The target is the 50S ribosomal protein L7ae-like protein from Bacillota, shown here as a chain that may be a single domain of the full protein. Proteins of the L7Ae family are known for binding RNA.

Target sequence: MYKKNMDKEKLEQMLNTSSKVVGSKQVLKGISDSTVRCVIVASDADAQIKKRIVAQAKAYGVEIVYVASKKRLGESAGVEVSAAAVGIVEAKA

The binder is a minibinder of 63 residues, folded as three helices.

Starting design: STEEEFLELFQLLEEYFEERYGRSRRARRRMREFRSQFPTLFRLYRRNGPRAVVAVFEVILRN

Modelled complex:
């Protein structure tokens, strides 16, 4: 029981306070200014956009997570359009 | 160990997802996609802590 540093209540709090930026322009900016901690990239995104985001994330040591579909990524990010990438932003460092 | 702590978080996320989103074919497919990136998520956990992993979970597995 004492290994419950992460319980359902704490998980709910984290889910409700998570922060992100949406779209390739915001993600590239966030990688370069160190506000983006992880990039989520759609595998079916435009090749040139994907290549640029991946290269910049690798250059800055930012972890990259892949999803299959930019349509689904847009839906998960709460926009009505496709999103090539989402950047996970940690408030306060 | 750090790996054990991450596995506990991962199990908690799986349980949360199942309780909230059920066991539909779509839900299971989304969970498989999340699980397929275990090594990257573990590195993210080590470097940025559990909040970063939970934030990725929220984006990938909600809706």
């Amino acid at each position: 029981m004492y290994k419950k540093n992460m319980d359902k209540e704490k998980l709910e709090q984290m889910l409700n306070t998570s922060s992100k930026v949406v779209g390739s322009k915001q993600v590239l900016k966030g990688i370069s200014d160190s506000t983006v901690r992880c990039v989520i990239v759609a595998s079916d995104a435009d090749a040139q956009i994907k290549k640029r985001i991946v290269a910049q994330a690798k250059a800055y040591g930012v972890e990259i997570v892949y999803v299959a579909s930019k349509k689904r990524l847009g839906e998960s990010a709460g926009v009505e359009v496709s999103a090539a990438a989402v950047g996970i932003v940690e408030a306060k460092a | 160990s750090t790996e054990e702590e991450f596995l506990e978080l991962f199990q908690l996320l799986e349980e949360y997802f199942e309780e909230r989103y059920g066991r539909s074919r779509r839900a299971r497919r989304r969970m498989r996609e999340f699980r397929s990136q275990f090594p990257t998520l573990f590195r993210l956990y080590r470097r940025n802590g559990p909040r970063a992993v939970v934030a990725v979970f929220e984006v990938i597995l909600r809706n």

Nothing here was measured in a laboratory: the structures are computed, and so is each effect, judged by how a structure prediction model rates the interface.

In the starting model, helix 1 of the binder lies along a target helix. Its Leu9, Leu12 and Leu13 cover the target's Met6 and Leu11, while Tyr16, Glu19 and Arg20 reach the target's Glu12 and Lys8. Helix 2 follows the target stretch from Glu63 to Ala68: Arg43 and Arg47 pair with the acidic Glu63, and Glu33 pairs with the target's Arg72, although the binder's Arg29 and Arg30 bring more positive charge close to that same arginine. Helix 3 supplies a greasy face, with Val54, Val56, Val59 and Ile60 set against the target's Met14, Leu15, Ile40 and Val65. At its edge, Glu58 pairs with the target's Lys20. Each variant below changes the best design so far, and an edit is carried forward only if the prediction improves.

The first variant puts glutamine in place of Arg20, and this edit is expected to leave the complex with the target essentially unchanged. Arg20, on helix 1, forms a salt bridge with the target's Glu12; Gln20 has no lasting contact with the target. Glutamine carries no charge, so the salt bridge has to go, but the prediction suggests it was contributing little. The starting design remains the best.

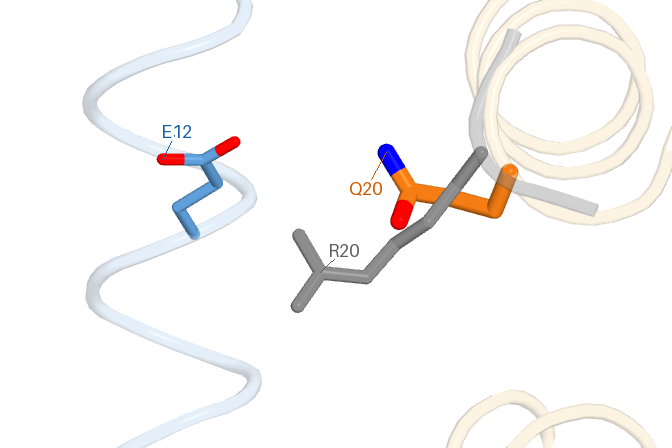
Glutamine in place of the binder's Arg20, with the old side chain in gray, the new one in orange and the target's Glu12 in blue. Each close-up shows one of several predicted models, with close polar atoms joined by dashes; only those that persist from model to model count as bonds in the text.

Next comes asparagine in place of Gln37. Binding to the target under this edit is predicted to be improved. Gln37, on helix 2, lies against the target's Val65 and Tyr66 and hydrogen-bonds to the backbone of Tyr66. The shorter Asn37 keeps that hydrogen bond and the contact with Val65, but not the one with Tyr66's side. Contacts elsewhere shift in both directions, so they don't clearly explain the gain. Asn37 is carried forward.

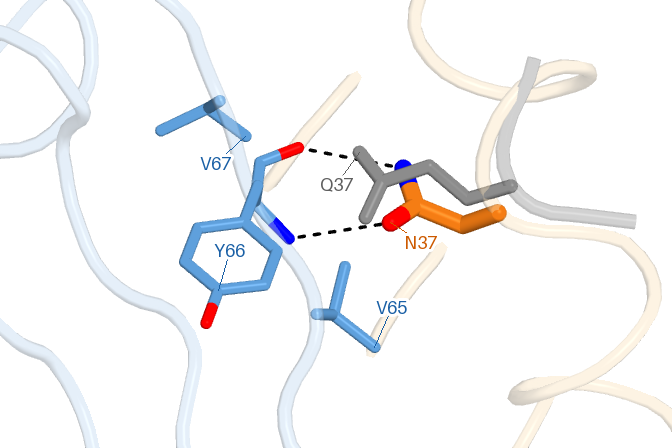
Asparagine in place of the binder's Gln37, near the target's Val65, Tyr66 and Val67.

On helix 1, the following variant has glutamine in place of Glu19. The change is predicted to be neutral for binding. Glu19 forms a salt bridge with the target's Lys8, and Gln19 replaces it with a hydrogen bond to the same lysine. The two side chains are nearly the same size, so a polar link probably survives the loss of charge. The edit is not kept.

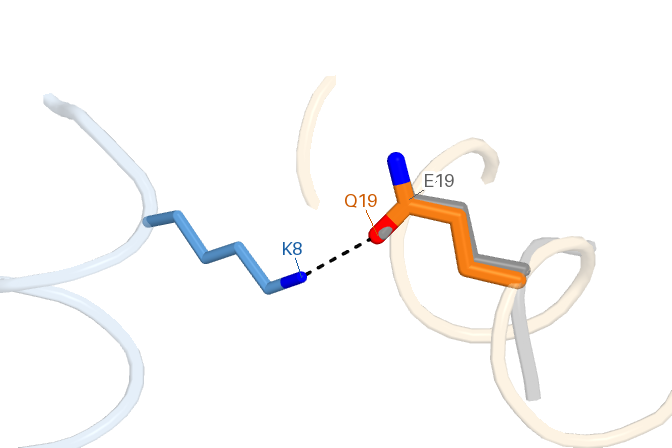
Glutamine in place of the binder's Glu19, beside the target's Lys8.

The same position is tried again with threonine in place of Glu19. Here's what this edit is predicted to do to the binder: it keeps affinity about the same. Thr19 is too short to replace the glutamate's link, and its contact with the target's Lys8 disappears. Taken with the glutamine variant, this suggests that the salt bridge to Lys8 matters little in this design. Glu19 stays.

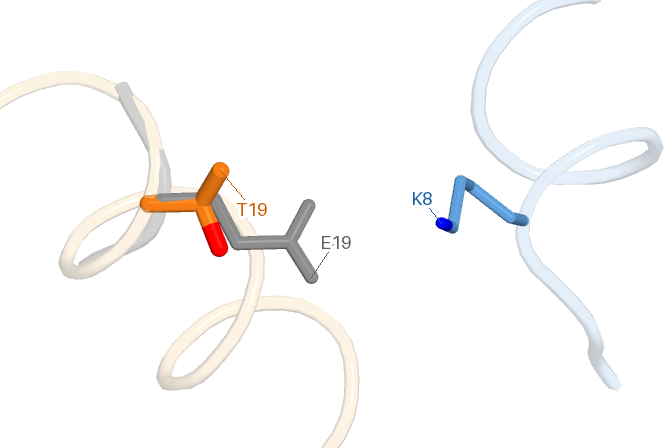
Threonine in place of the binder's Glu19, beside the target's Lys8.

Now isoleucine takes the place of Leu41 on helix 2. For this variant, we'd expect binding to be on par with that of the best design so far. Leu41 only grazes the target's Val65, and Ile41 loses even that. Both side chains are greasy and similar in size, and the position sits at the margin of the interface, so a small effect is plausible. Leu41 is retained.

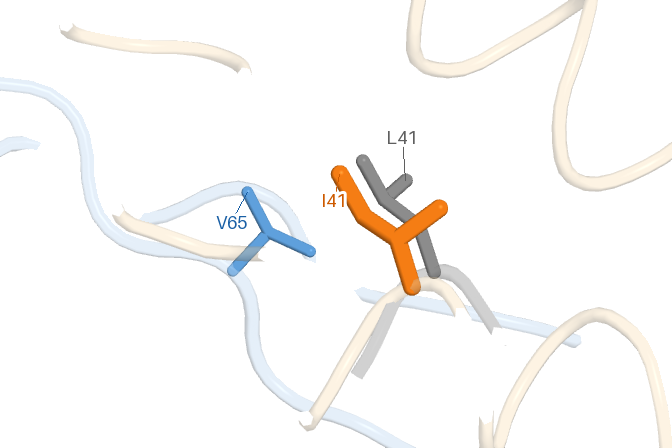
Isoleucine in place of the binder's Leu41, near the target's Val65.

One helical turn back along helix 2, the next variant has tryptophan in place of Thr40. What this edit is predicted to do to binding is weaken it, by a large margin. Thr40 rests against the target's Glu63; Trp40 leaves it and lies over Val65 and Tyr66 instead. Meanwhile Val56 loses Val65, and Glu58 loses its hydrogen bond to the backbone of the target's Asn16. Tryptophan's bulk probably disturbs its surroundings. Thr40 stays.

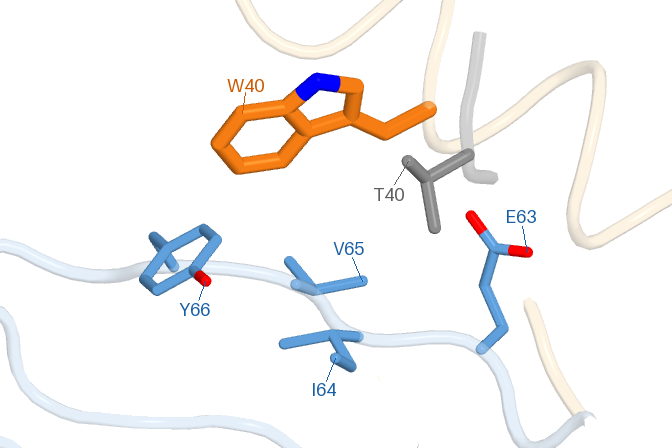
Tryptophan in place of the binder's Thr40, near the target's Glu63, Ile64, Val65 and Tyr66.

Helix 1 is edited again, with serine in place of Leu12. This edit is expected to leave the complex with the target much as it was. Leu12 touches the target's Met6, Asp7, Lys8 and Leu11, whereas Ser12 just brushes Asp7 and Leu11. Losing so much greasy surface might be expected to cost something, and the contacts don't explain why the prediction holds steady. Leucine is kept.

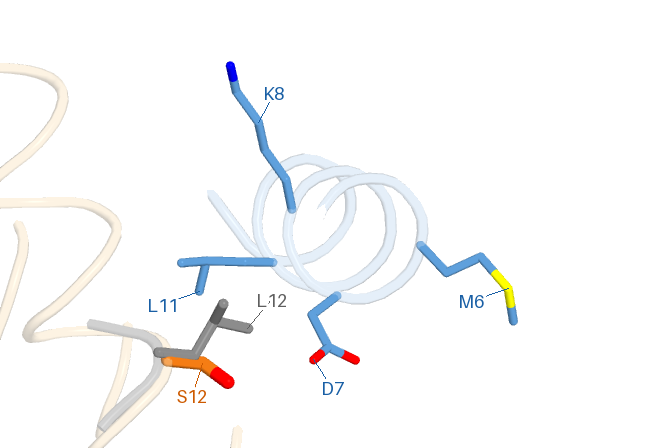
Serine in place of the binder's Leu12, near the target's Met6, Asp7, Lys8 and Leu11.

Farther along helix 1, arginine goes in place of Tyr16. Binding to the target under this edit is predicted to be improved. In the best design so far, Tyr16 lies against the target's Leu11 and Leu15. Arg16 gives up Leu15, keeps Leu11 and gains a salt bridge with Glu12. A positive charge facing an acidic residue is a likely source of the benefit, though several contacts elsewhere also move. Arg16 joins Asn37 in the best design so far.

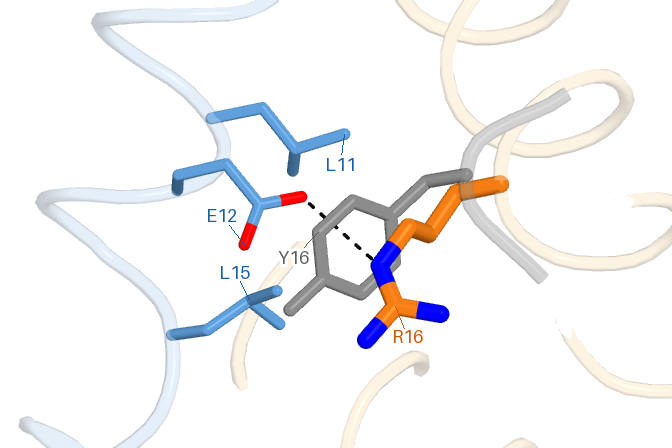
Arginine in place of the binder's Tyr16, near the target's Leu11, Glu12 and Leu15.

Toward the start of helix 1, the next variant carries phenylalanine in place of Leu9. The change is predicted to hurt binding. Leu9 sits against the target's Met6, while Phe9 makes no lasting contact with the target. Both side chains are greasy, so the larger, aromatic shape of phenylalanine may be what fails to fit here. Leu9 is restored.

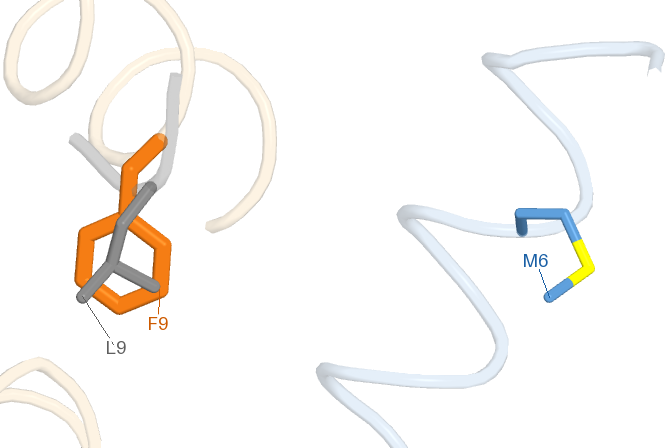
Phenylalanine in place of the binder's Leu9, near the target's Met6.

On helix 2, asparagine is placed where Arg43 was. Here's what this edit is predicted to do to the binder: it keeps affinity about the same. Arg43 touches the target's Glu63 and forms a salt bridge with it; Asn43 still touches Glu63 but, being uncharged, loses the salt bridge. Arg47 lies in the same region, yet the model doesn't show it taking over that pairing. The edit is not adopted.

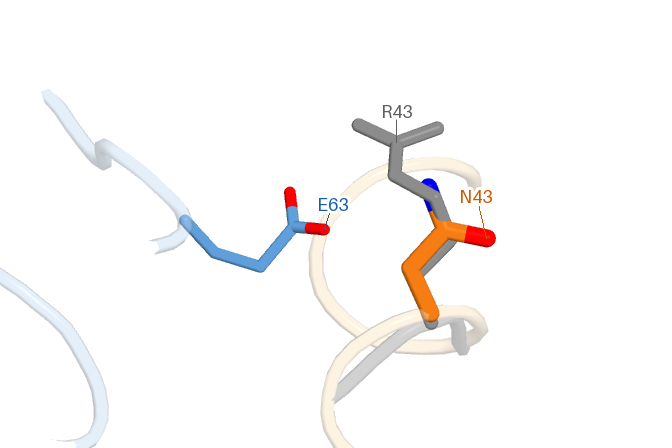
Asparagine in place of the binder's Arg43, beside the target's Glu63.

Position 16 returns with glutamine in place of Arg16. For this variant, we'd expect binding to be weaker than that of the best design so far. Gln16 no longer has the salt bridge with the target's Glu12 and makes only passing contact with Leu11, Glu12 and Leu15. Glutamine is polar but uncharged, so the result fits the idea that positive charge is useful here. Arg16 stays.

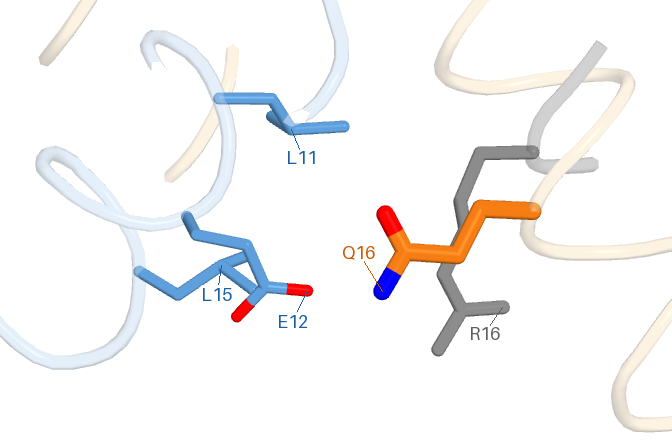
Glutamine in place of the binder's Arg16, near the target's Leu11, Glu12 and Leu15.

Valine in place of Leu13, also on helix 1, makes the next variant. What this edit is predicted to do to binding is weaken it, and severely. Leu13 rests on the target's Leu11, and so does Val13, so the direct contact survives in kind. Valine is smaller and probably fills the space less well, while some contacts at the end of the binder, from Ile60 and Asn63, are also lost. Leu13 is kept.

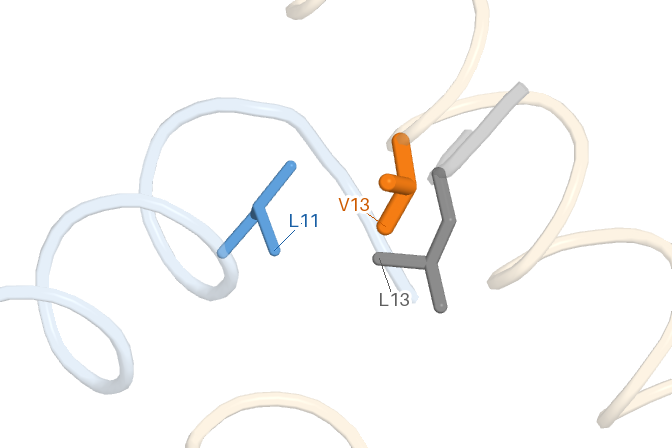
Valine in place of the binder's Leu13, near the target's Leu11.

Helix 3 now has arginine in place of Glu58. This edit is expected to weaken the complex with the target. Glu58 lies against the target's Leu15 and hydrogen-bonds to Ser18. Arg58 keeps both contacts and adds a hydrogen bond to the backbone of Leu15, so the local contacts alone would not predict a loss. One possible reason is that the edit brings a positive charge to the neighborhood of the target's Lys20. Glu58 stays.

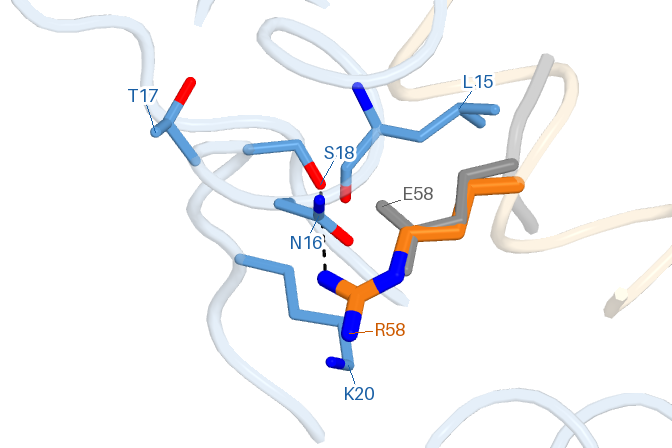
Arginine in place of the binder's Glu58, near the target's Leu15, Asn16, Thr17, Ser18 and Lys20.

Histidine in place of Leu13 tests that helix 1 position a second time. Binding to the target under this edit is predicted to be badly impaired. His13 still touches the target's Leu11, but Leu9 loses Met6 and Arg16 loses its salt bridge with Glu12. Histidine is more polar than leucine, which probably suits a greasy neighbor less well. Leu13 remains.

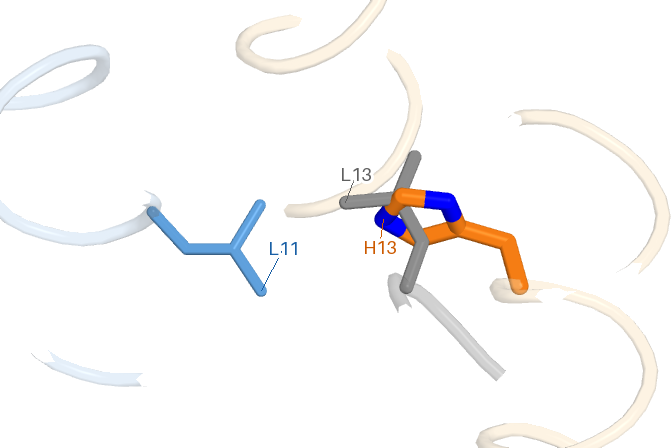
Histidine in place of the binder's Leu13, near the target's Leu11.

Near the beginning of helix 1, threonine goes in place of Glu5. The change is predicted to be neutral for binding. Glu5 makes only slight contact with the target's Asn5, and Thr5 makes none that lasts. With so little contact to lose, a negligible effect is unsurprising. The design keeps Glu5.

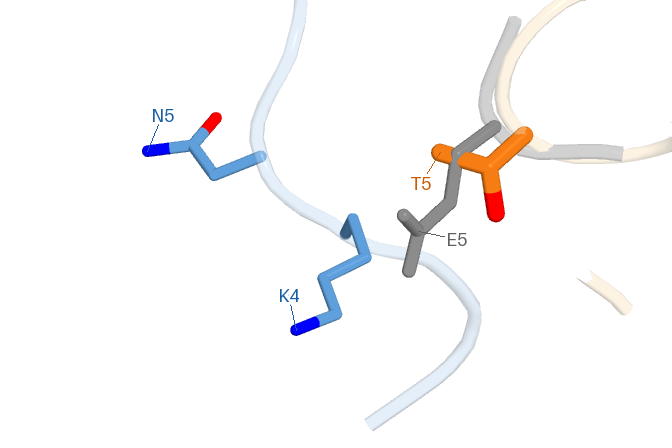
Threonine in place of the binder's Glu5, near the target's Lys4 and Asn5.

Leu9 is edited once more, this time with serine in its place. Here's what this edit is predicted to do to the binder: it lowers affinity by a large margin. The contact with the target's Met6 vanishes, as it does with phenylalanine, and Leu12 also loses Asp7. Serine is small and polar, so it probably cannot replace leucine's greasy surface beside Met6. Leu9 is kept.

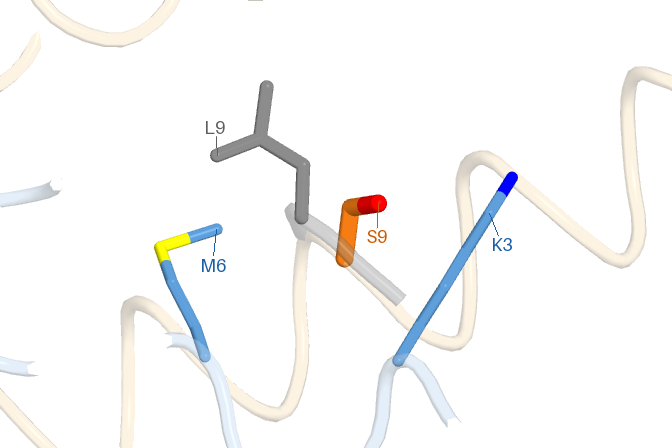
Serine in place of the binder's Leu9, near the target's Lys3 and Met6.

On helix 3, tyrosine is set in place of Arg51. For this variant, we'd expect binding to be weaker than that of the best design so far. Arg51 lies against the target's Met14, and Tyr51 does the same, with no other change in contacts to account for the loss. The edit does remove a positive charge, but the model doesn't show what that charge was doing. Arg51 stays.

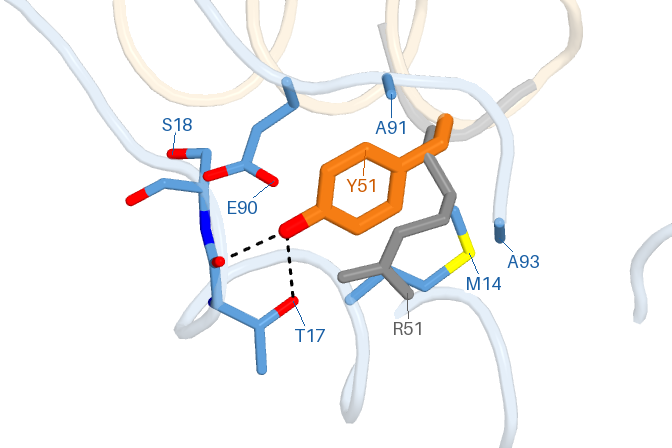
Tyrosine in place of the binder's Arg51, near the target's Met14, Thr17, Ser18, Glu90, Ala91 and Ala93.

The last variant has isoleucine in place of Leu44 on helix 2. What this edit is predicted to do to binding is leave it about as it is. Leu44 covers the target's Cys38; Ile44 does too, and also reaches Glu63. Elsewhere, Thr40 lets go of Glu63 and Val56 of Cys38. The two side chains are alike in size and greasiness, which fits the small effect. Leu44 is retained.

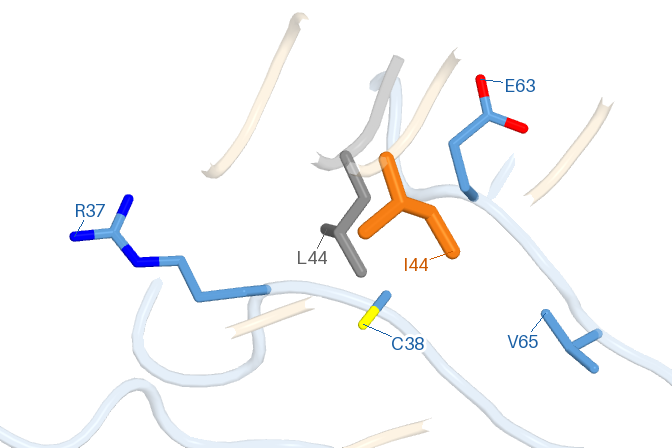
Isoleucine in place of the binder's Leu44, near the target's Arg37, Cys38, Glu63 and Val65.

The overall best is therefore the starting design with asparagine at position 37 and arginine at position 16, and it is predicted to bind far better than the start.

Final design: STEEEFLELFQLLEERFEERYGRSRRARRRMREFRSNFPTLFRLYRRNGPRAVVAVFEVILRN

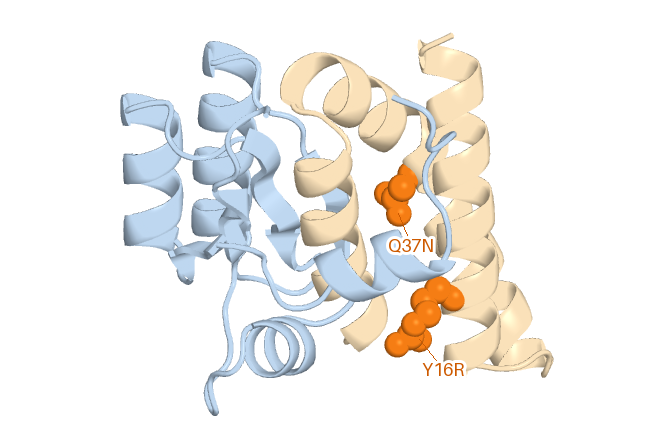
The whole final complex, with the target in pale blue, the binder in pale orange and the side chains that differ from the start as orange spheres.

What does this target want from a binder? On helix 1, the predictions favor leucine at positions 9 and 13, facing the target's Met6 and Leu11. Neither a larger aromatic nor a small polar residue serves at position 9, and neither valine nor histidine serves at 13. Greasy contact alone is not a reliable guide, though, since Leu12 gives way to serine at little predicted cost.

At position 16, the predictions favor a positive charge facing the target's Glu12: arginine does better there than either tyrosine or glutamine. The value of charge depends on the site. Salt bridges from positions 19, 20 and 43 could each be lost with little predicted effect, although positions 19 and 20 were tested before Arg16 was in place.

On helix 2, asparagine is favored over glutamine at position 37, for reasons the contacts leave open, and a bulky tryptophan at position 40 is best avoided. Leucine and isoleucine seem interchangeable at 41 and 44. On helix 3, the predictions favor keeping Glu58, near the target's Lys20, and Arg51, beside Met14, though the reason for the arginine is unclear. The valines at 54, 56 and 59 form much of the greasy face against the target's Met14, Leu15, Ile40 and Val65. They were never varied, so their importance is inferred from the model alone.